# Tuning a minibinder against a MaoC dehydratase

The target is the N-terminal half of a MaoC dehydratase from Micromonospora: MNGQPHHLQEPFEVSREAIRDFARAVFADDPVHVDVAAAQSAGHRDLVAPATFASALALRFSQPVRRDPGLGLDLTRMVHGGQTSVLHGSLCAGDRLAAETRIVELRAAGRHVRIQTVTAMRALNGPFEATITHTCLILNAAGDLT

The starting design is a 77-residue minibinder: MRDEREITIRLIPESFERDPDDDDDEEEIYRYLLRRYVKAIAAIRSTTNLEEREEYQAKIVLIGEFKAKNPDFFADV

Predicted structure:
Amino acid sequence: MNGQPHHLQEPFEVSREAIRDFARAVFADDPVHVDVAAAQSAGHRDLVAPATFASALALRFSQPVRRDPGLGLDLTRMVHGGQTSVLHGSLCAGDRLAAETRIVELRAAGRHVRIQTVTAMRALNGPFEATITHTCLILNAAGDLT
Amino acid sequence: MRDEREITIRLIPESFERDPDDDDDEEEIYRYLLRRYVKAIAAIRSTTNLEEREEYQAKIVLIGEFKAKNPDFFADV
């Protein structure tokens, strides 16, 4: 069904360790990302996720939409083309996220398939909101479109 | 609102969406992504501008998923 969003079955709970691991992986070295006392001294409820944590969450939350068997696409040949993230507020450890993802573009691009998704996420217990538009290509898949 | 932030990146140039008669496109795209990942890792350690750091972080996130799916290709990184 074109345009039907995919919602998370349960809220996603953001943990301290997820934030710490991400911050280290992307070299976000502000103490508010890894040291609870530093984050609280700076006025936050708990560890603050780097802004780009939303990019990683959008990748996770959008996978079921791309993996829909009805699309018939070989995701082993997928590459990421780019993204635009619009963010409001700060995401902290202990936030519980609701999210929905929908396909806004699915077409041939030369011999490839171009997929664009929009993921909207929001904290149920805090001010954080984000909308992430993500574009990917499935290489050499244009002949496989159903 | 003044609290709104926007981060936009492009990883694949439009030229990689070329005519399907070029079989080298897939491997060329893979090598291009490898080069960008290495550059982003190197650049993020020396960049003090916060917006530039966030752009490099987003590139690391997106290419990192590709790296995880292609461990042999990224074995030296």
């Amino acid at each position: 069904m074109n345009g039907q969003p995919h919602h998370l079955q349960e809220p996603f709970e953001v943990s301290r360790e997820a934030i710490r691991d991400f911050a280290r992986a992307v070299f976000a070295d502000d103490p508010v990302h890894v040291d609870v006392a530093a984050a609280q001294s700076a006025g936050h409820r708990d560890l603050v996720a780097p802004a780009t944590f939303a990019s990683a969450l959008a990748l996770r939350f959008s996978q079921p939409v791309r993996r829909d068997p009805g699309l018939g696409l070989d995701l082993t040949r997928m590459v990421h083309g780019g993204q635009t993230s619009v963010l409001h507020g700060s995401l902290c450890a202990g936030d519980r996220l609701a999210a929905e993802t929908r396909i806004v573009e699915l077409r041939a691009a030369g011999r490839h398939v171009r997929i664009q998704t929009v993921t909207a996420m929001r904290a149920l217990n805090g001010p954080f909101e984000a909308t992430i538009t993500h574009t990917c290509l499935i290489l050499n898949a244009a002949g496989d479109l159903t | 609102m003044r609290d709104e932030r926007e981060i936009t990146i492009r990883l694949i140039p439009e030229s990689f969406e070329r005519d399907p008669d070029d079989d080298d496109d897939e491997e060329e795209i893979y090598r291009y992504l490898l080069r960008r990942y290495v550059k982003a890792i190197a650049a993020i350690r020396s960049t003090t501008n916060l917006e530039e750091r966030e752009e490099y972080q987003a590139k690391i996130v997106l290419i990192g998923e590709f790296k995880a799916k292609n461990p042999d290709f990224f074995a030296d990184v």

The site centers on a target strand running from M78 to H88, with which the binder's first strand pairs. The binder's second helix lies across target helices bearing F22, V26, T52 and L59, while its first helix and the preceding loop reach F27, R111, R114, L137 and L139 on the target.

All structures and outcomes here come from computer predictions, not from experiments. Each mutant is built on the best design so far and compared with it. Substitutions are always in the binder, and the residues they touch belong to the target.

## 1. I12F, R53A and E54F

Loop residue I12 rests against target V79, G81 and L137. In the second helix, R53 forms a salt bridge with D29 and a hydrogen bond to the F27 backbone, while E54 grazes A51 and T52.

The mutant ranks worse than the starting design. F54 gains contact with A51, T52 and L87, but A53 has no lasting partner, and F12 loses L137 and the backbone hydrogen bond to G81. Those losses may outweigh the added nonpolar contact.

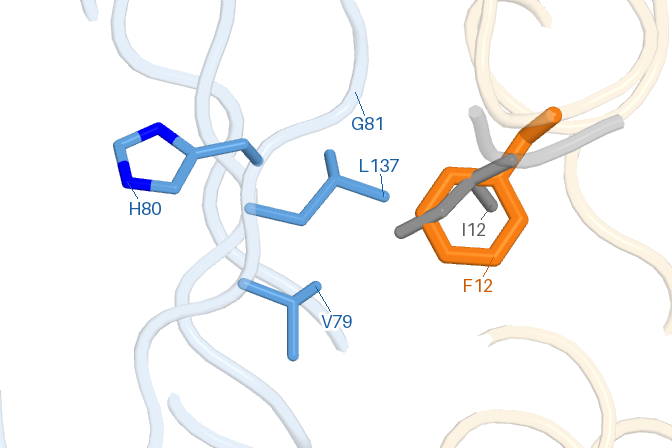
I12F near target V79, G81 and L137, with the old side chain in gray, the new one in orange and target residues in blue. Dashes in these pictures mark polar contacts in a single prediction; the text counts only contacts that most of the models share.

## 2. L33F and E65Y

L33, in the first helix, touches target V79. E65, in the second, lies against L59 and H80 and hydrogen-bonds to H80.

Predicted binding is reduced. Both aromatic rings keep the old nonpolar contacts, but Y65 lacks the hydrogen bond, and binder L11 also leaves H80. A poorer fit around this histidine is plausible, though either substitution could be responsible.

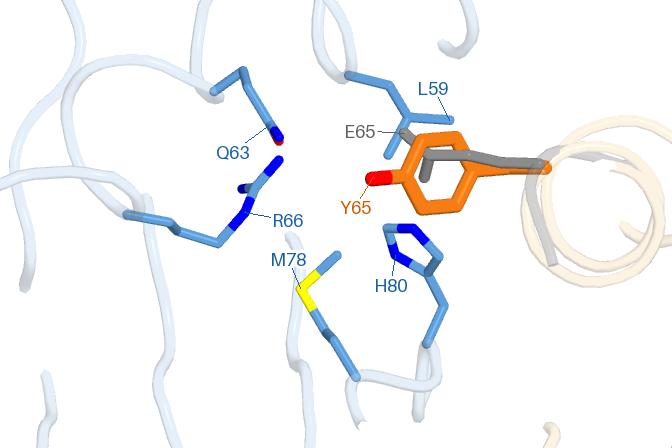
E65Y beside target L59, Q63 and H80.

## 3. E54D and L62P

Both positions are in the second helix. E54 skims target A51 and T52, and L62 sits against L59, H80 and Q83.

The pair is predicted to be deleterious. D54 remains peripheral, while P62 keeps only H80. Binder R53 and Q57 also lose their hydrogen bonds to F27 and T52. Proline has no backbone NH and tends to distort helices, making it the likelier cause.

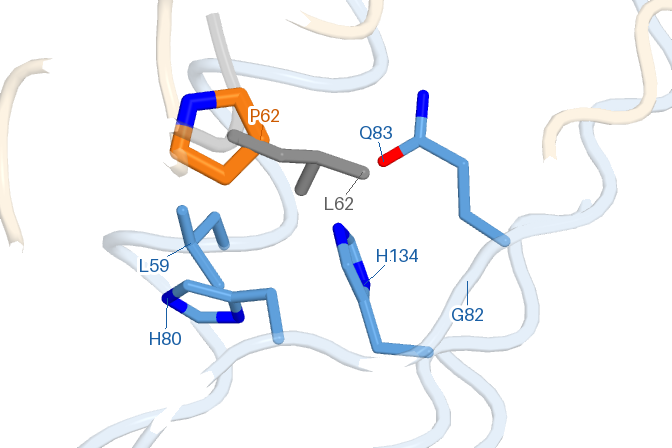
L62P among target L59, H80, Q83 and H134.

## 4. R10I

R10, at the end of the binder's strand, only brushes target G81 and G82.

This substitution is predicted to boost binding, and the mutant becomes the best design so far. I10 makes just as little contact, but other binder residues shift: L11 moves from H80 to G81, L62 trades L59 for H134, and Y30 reaches L139, while R53 loses its salt bridge. Isoleucine favors strand geometry, so the benefit may come from steadying the binder's backbone.

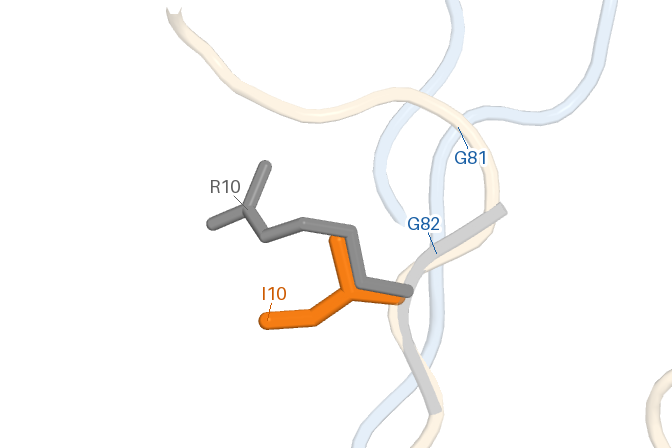
R10I next to target G81 and G82.

## 5. D24E

D24 sits early in the first helix and has no persistent contact with the target.

The change is predicted to be neutral and is not kept. E24 finds no partner either, although binder D23 loses a salt bridge to R111. Lengthening an acidic side chain that does not reach the target seems to matter little.

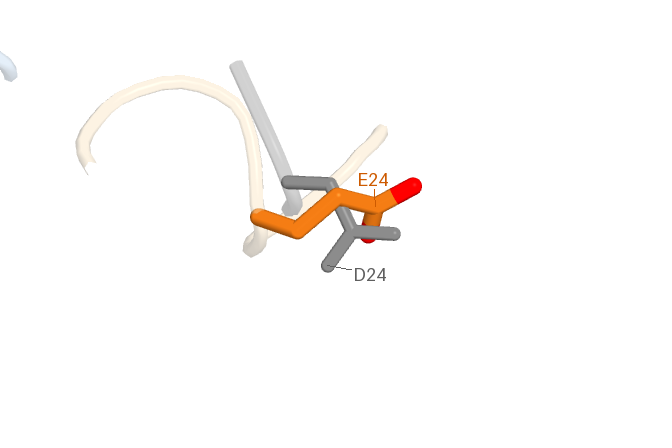
D24E, with no target residue near enough to draw.

## 6. E4T and I29N

E4, just ahead of the binder's strand, lies against target V86 and H88. I29, in the first helix, touches L139.

The mutant ranks far worse. T4 contacts and hydrogen-bonds to H88 but gives up V86. N29 leaves L139 and merely grazes H112, and binder E26 loses L139 too. Polar asparagine is a poor partner for leucine, which may explain much of the drop, but T4 could contribute.

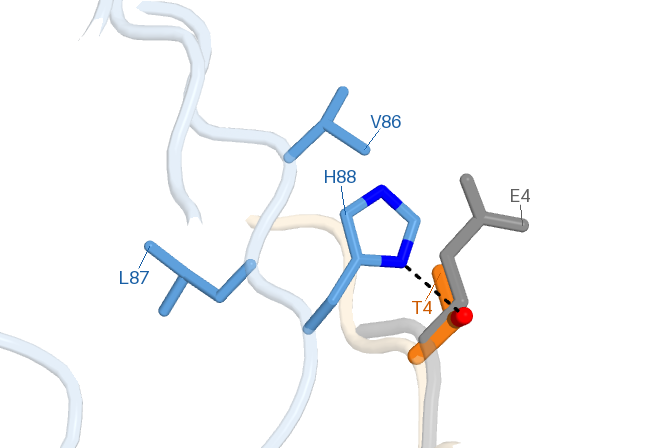
E4T near target V86, L87 and H88.

## 7. Y30A

Y30, in the first helix, leans on target L139.

Predicted binding is essentially unchanged, so Y30 stays in place. A30 makes no steady contact, and the surroundings rearrange: binder L11 regains H80 and F66 reaches M78, while L33 loses V79. The tyrosine ring appears dispensable, perhaps because binder I29 also covers L139.

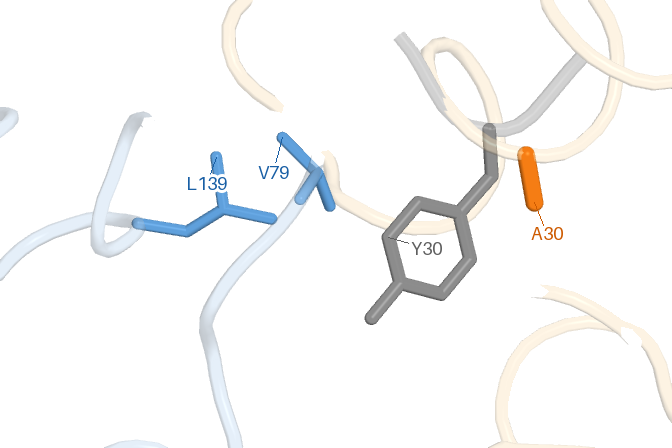
Y30A near target V79 and L139.

## 8. I7Y

I7 lies in the binder's strand, where its backbone hydrogen-bonds to that of target S85.

Tyrosine is predicted to weaken binding. The backbone pairing survives, but binder E6 shifts from T84 to V86, and L62 exchanges G82 and H134 for L59. These shifts give no clear explanation, though the ring may fit awkwardly near target A51, T52 and L87.

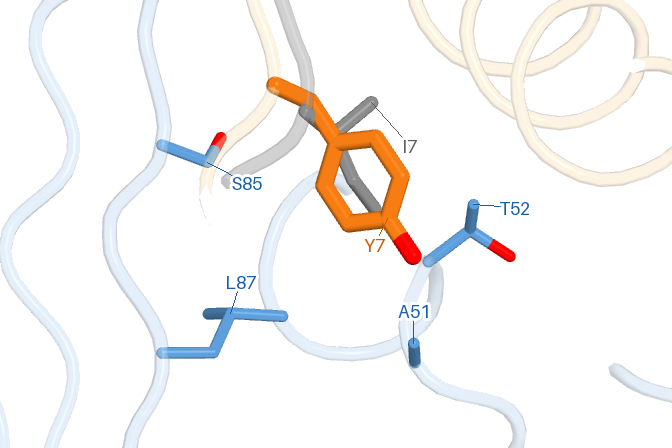
I7Y beside target A51, T52, S85 and L87.

## 9. Y30A and F66L

The removal of Y30, which touches target L139, is now combined with a change at F66, a second-helix residue resting on V79.

This mutant ranks far better and becomes the best design so far. A30 again has no lasting partner, and L66 keeps the V79 contact. Elsewhere, binder L11 picks up H80 and I41 picks up F27.

Because Y30A alone is predicted to be neutral, the gain points to F66L, at least with A30 present. Leucine may settle against V79 more easily than a rigid ring, though the contacts alone do not explain so large an effect.

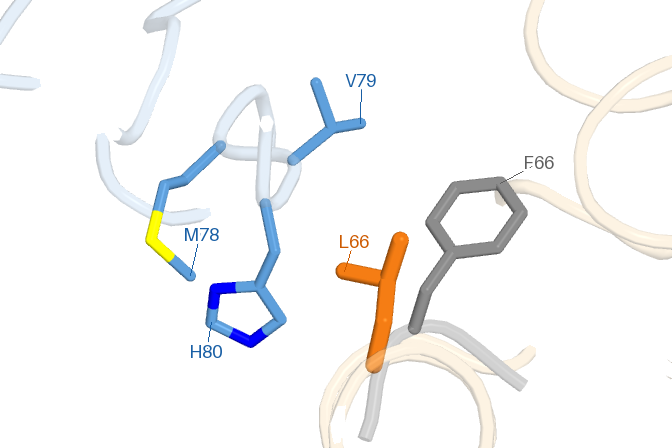
F66L next to target M78, V79 and H80.

## 10. I7V

I7, paired through its backbone with target S85, is shortened by one carbon.

Predicted binding is reduced. V7 keeps the pairing, and the only contact change is that binder E6 reaches V86. Valine suits strands well, so strand preference is an unlikely cause. With both a larger and a smaller residue ranking worse, isoleucine may simply fill this space best.

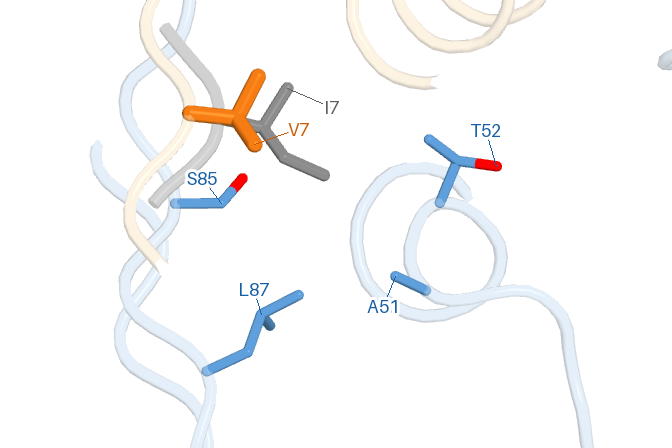
I7V beside target A51, T52, S85 and L87.

## 11. E4R and K69E

These substitutions reverse two charges. E4 touches target V86 and H88, while K69, in the second helix, hydrogen-bonds to Q63 and sits near the similarly charged R67.

Together they are predicted to be neutral, and neither is kept. R4 retains both contacts, suggesting that length matters more than charge there. E69 escapes the repulsion and hydrogen-bonds to H80, but binder E65 loses its own bond to that histidine and E26 loses a salt bridge to R77. Gains and losses may cancel.

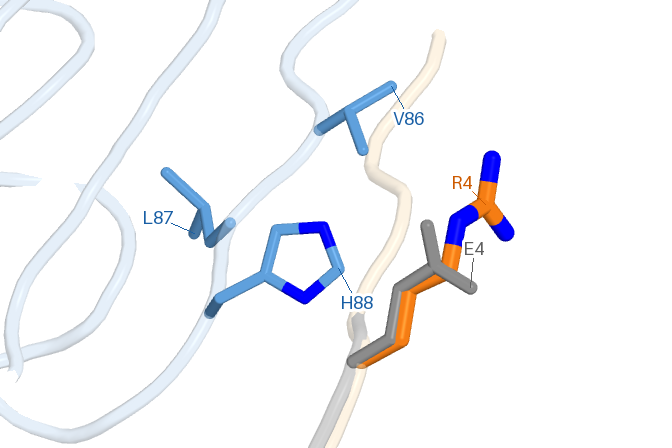
E4R near target V86, L87 and H88.

## 12. R5I, I9V and D22P

In the binder's strand, R5 and I9 pair through their backbones with target L87 and Q83. D22, at the start of the first helix, makes a backbone hydrogen bond to R111.

The combination is predicted to strengthen binding and becomes the best design so far. I5 keeps its pairing and adds side-chain contact with A51 and L87. V9 preserves its pairing too, and P22 rests against R111 in place of the hydrogen bond.

Isoleucine suits that nonpolar patch, and proline is often comfortable at the start of a helix. Both could help, but no single substitution can be credited.

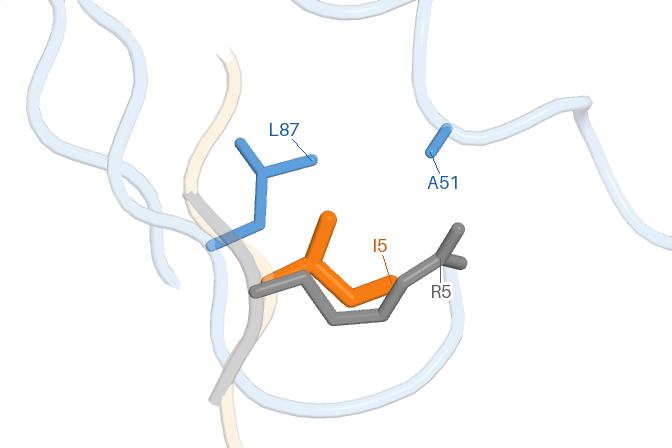
R5I next to target A51 and L87.

## 13. A58V

A58, in the second helix, makes only glancing contact with target T52 and S55.

The mutant ranks about the same and is set aside. V58 reaches T52 and binder L62 gains L59, but I5 loses A51. The extra bulk seems to redistribute contact without a net benefit.

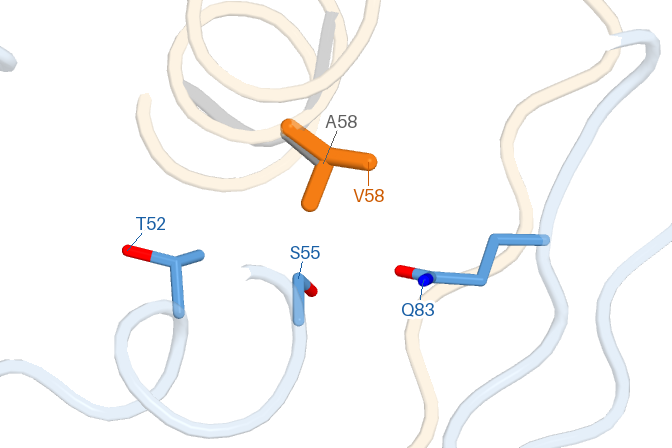
A58V near target T52, S55 and Q83.

## 14. I12V, A58V and I60L

I12 touches target V79, G81 and L137. In the second helix, A58 skims T52 and S55, and I60 lies against F27.

Predicted binding is about unchanged, and none of the three is kept. V12 loses V79 but retains G81, L137 and its backbone hydrogen bond. V58 meets T52 and S55, and L60 still covers F27. These modest swaps probably preserve enough of the original fit.

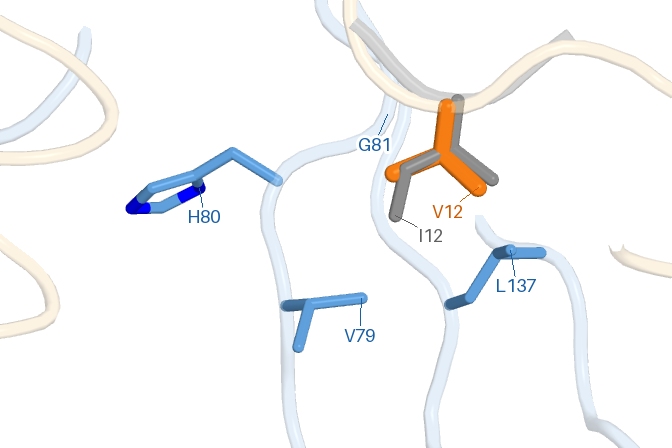
I12V among target V79, G81 and L137.

## 15. I12V and A58V

This mutant leaves I60 alone, changing only I12, on target V79, G81 and L137, and A58, near T52 and S55.

It is predicted to be neutral, so the best design so far stands. V12 again holds G81 and L137, and V58 touches T52. Comparison with the previous two mutants suggests that I12V and I60L are each tolerated alongside V58, and that position 12 can spare its V79 contact.

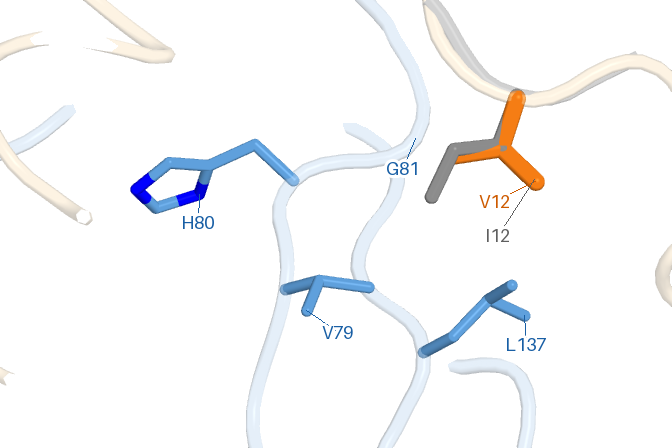
I12V beside target V79, H80, G81 and L137.

## 16. T8F, E17D and E54K

Strand residue T8 brushes target Q83 and T84. Loop residue E17 touches A109 and forms a salt bridge with R114, and E54 now rests on T52.

The mutant is predicted to diminish binding sharply. F8 gains contact with T84 and K54 moves to A51. D17 keeps A109 but loses the salt bridge, probably because aspartate is too short, and binder R53 loses its bridge to D29. The broken charge pairs are plausible causes, though the three substitutions cannot be separated.

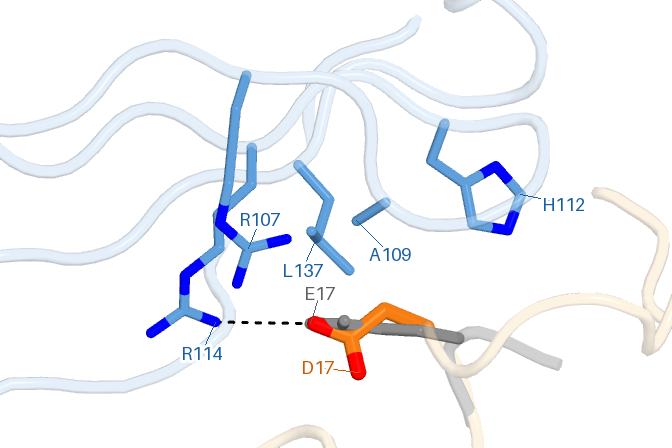
E17D near target A109, R114 and L137.

## 17. E17I and V61I

E17 contacts target A109 and pairs its charge with R114. V61, in the second helix, nestles against F22, S55 and A56.

The mutant ranks worse. I17 touches A109 and L137 but cannot form a salt bridge. I61 trades S55 for V26 and T52, while binder I29, L33 and I41 lose L139, V79 and F27. Both mutants that break the bridge from position 17 rank worse, which suggests it matters, although the larger I61 may also displace the helices.

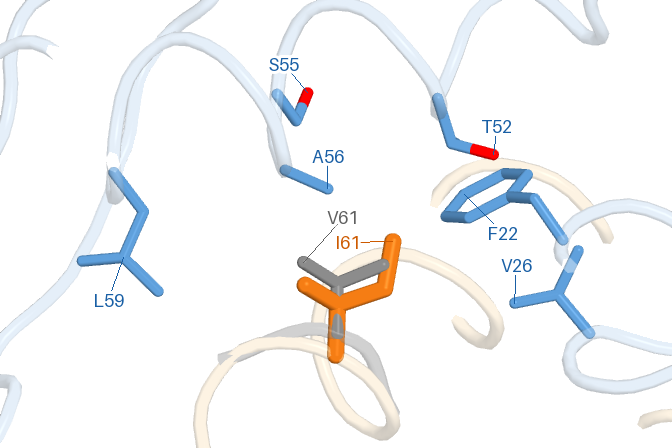
V61I among target F22, V26, T52, S55 and A56.

## The best design

The overall best is mutant 12, which carries R5I, I9V, R10I, D22P, Y30A and F66L. It ranks far better than the start, and its interface is predicted with confidence.

Its sequence is: MRDEIEITVILIPESFERDPDPDDDEEEIARYLLRRYVKAIAAIRSTTNLEEREEYQAKIVLIGELKAKNPDFFADV

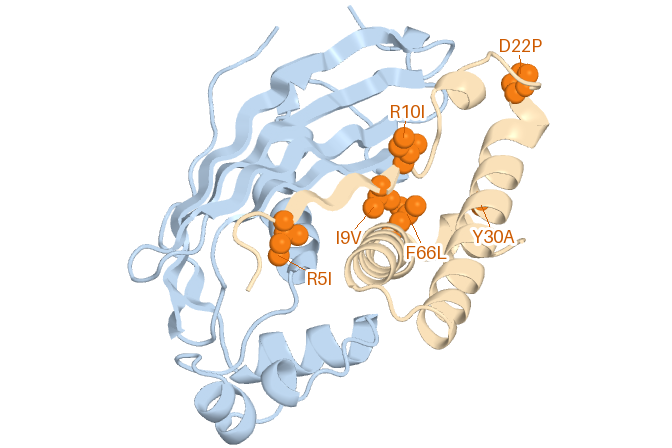
The final complex, with the target in pale blue, the binder in pale orange and side chains that differ from the start as orange spheres.

## What this target wants

The predictions favor a binder strand whose positions 5, 7, 9, 11 and 12 pair with the target backbone at L87, S85, Q83 and G81. Branched aliphatic side chains suit this stretch: isoleucine at 5 to cover target A51 and L87, isoleucine at 7 and 10, and isoleucine or valine at 12 to meet L137.

The helices supply mostly aliphatic contacts. Binder L33 and L66 cover target V79, with leucine favored over phenylalanine at 66. I29 covers L139; I41, I44 and I60 gather around F27; V61 meets F22 and A56; and L62 lies against H80, Q83 and H134. Among polar contacts, the predictions favor keeping binder E17 for target R114, R53 for the F27 backbone and D29, and E65 for H80. Positions 24, 30 and 58 tolerate the changes tried.

The clearest things to avoid are tyrosine or valine at 7. Evidence from combined substitutions also argues against proline at 62, a polar residue at 29, shortening or neutralizing E17, and new aromatic rings that displace existing hydrogen bonds.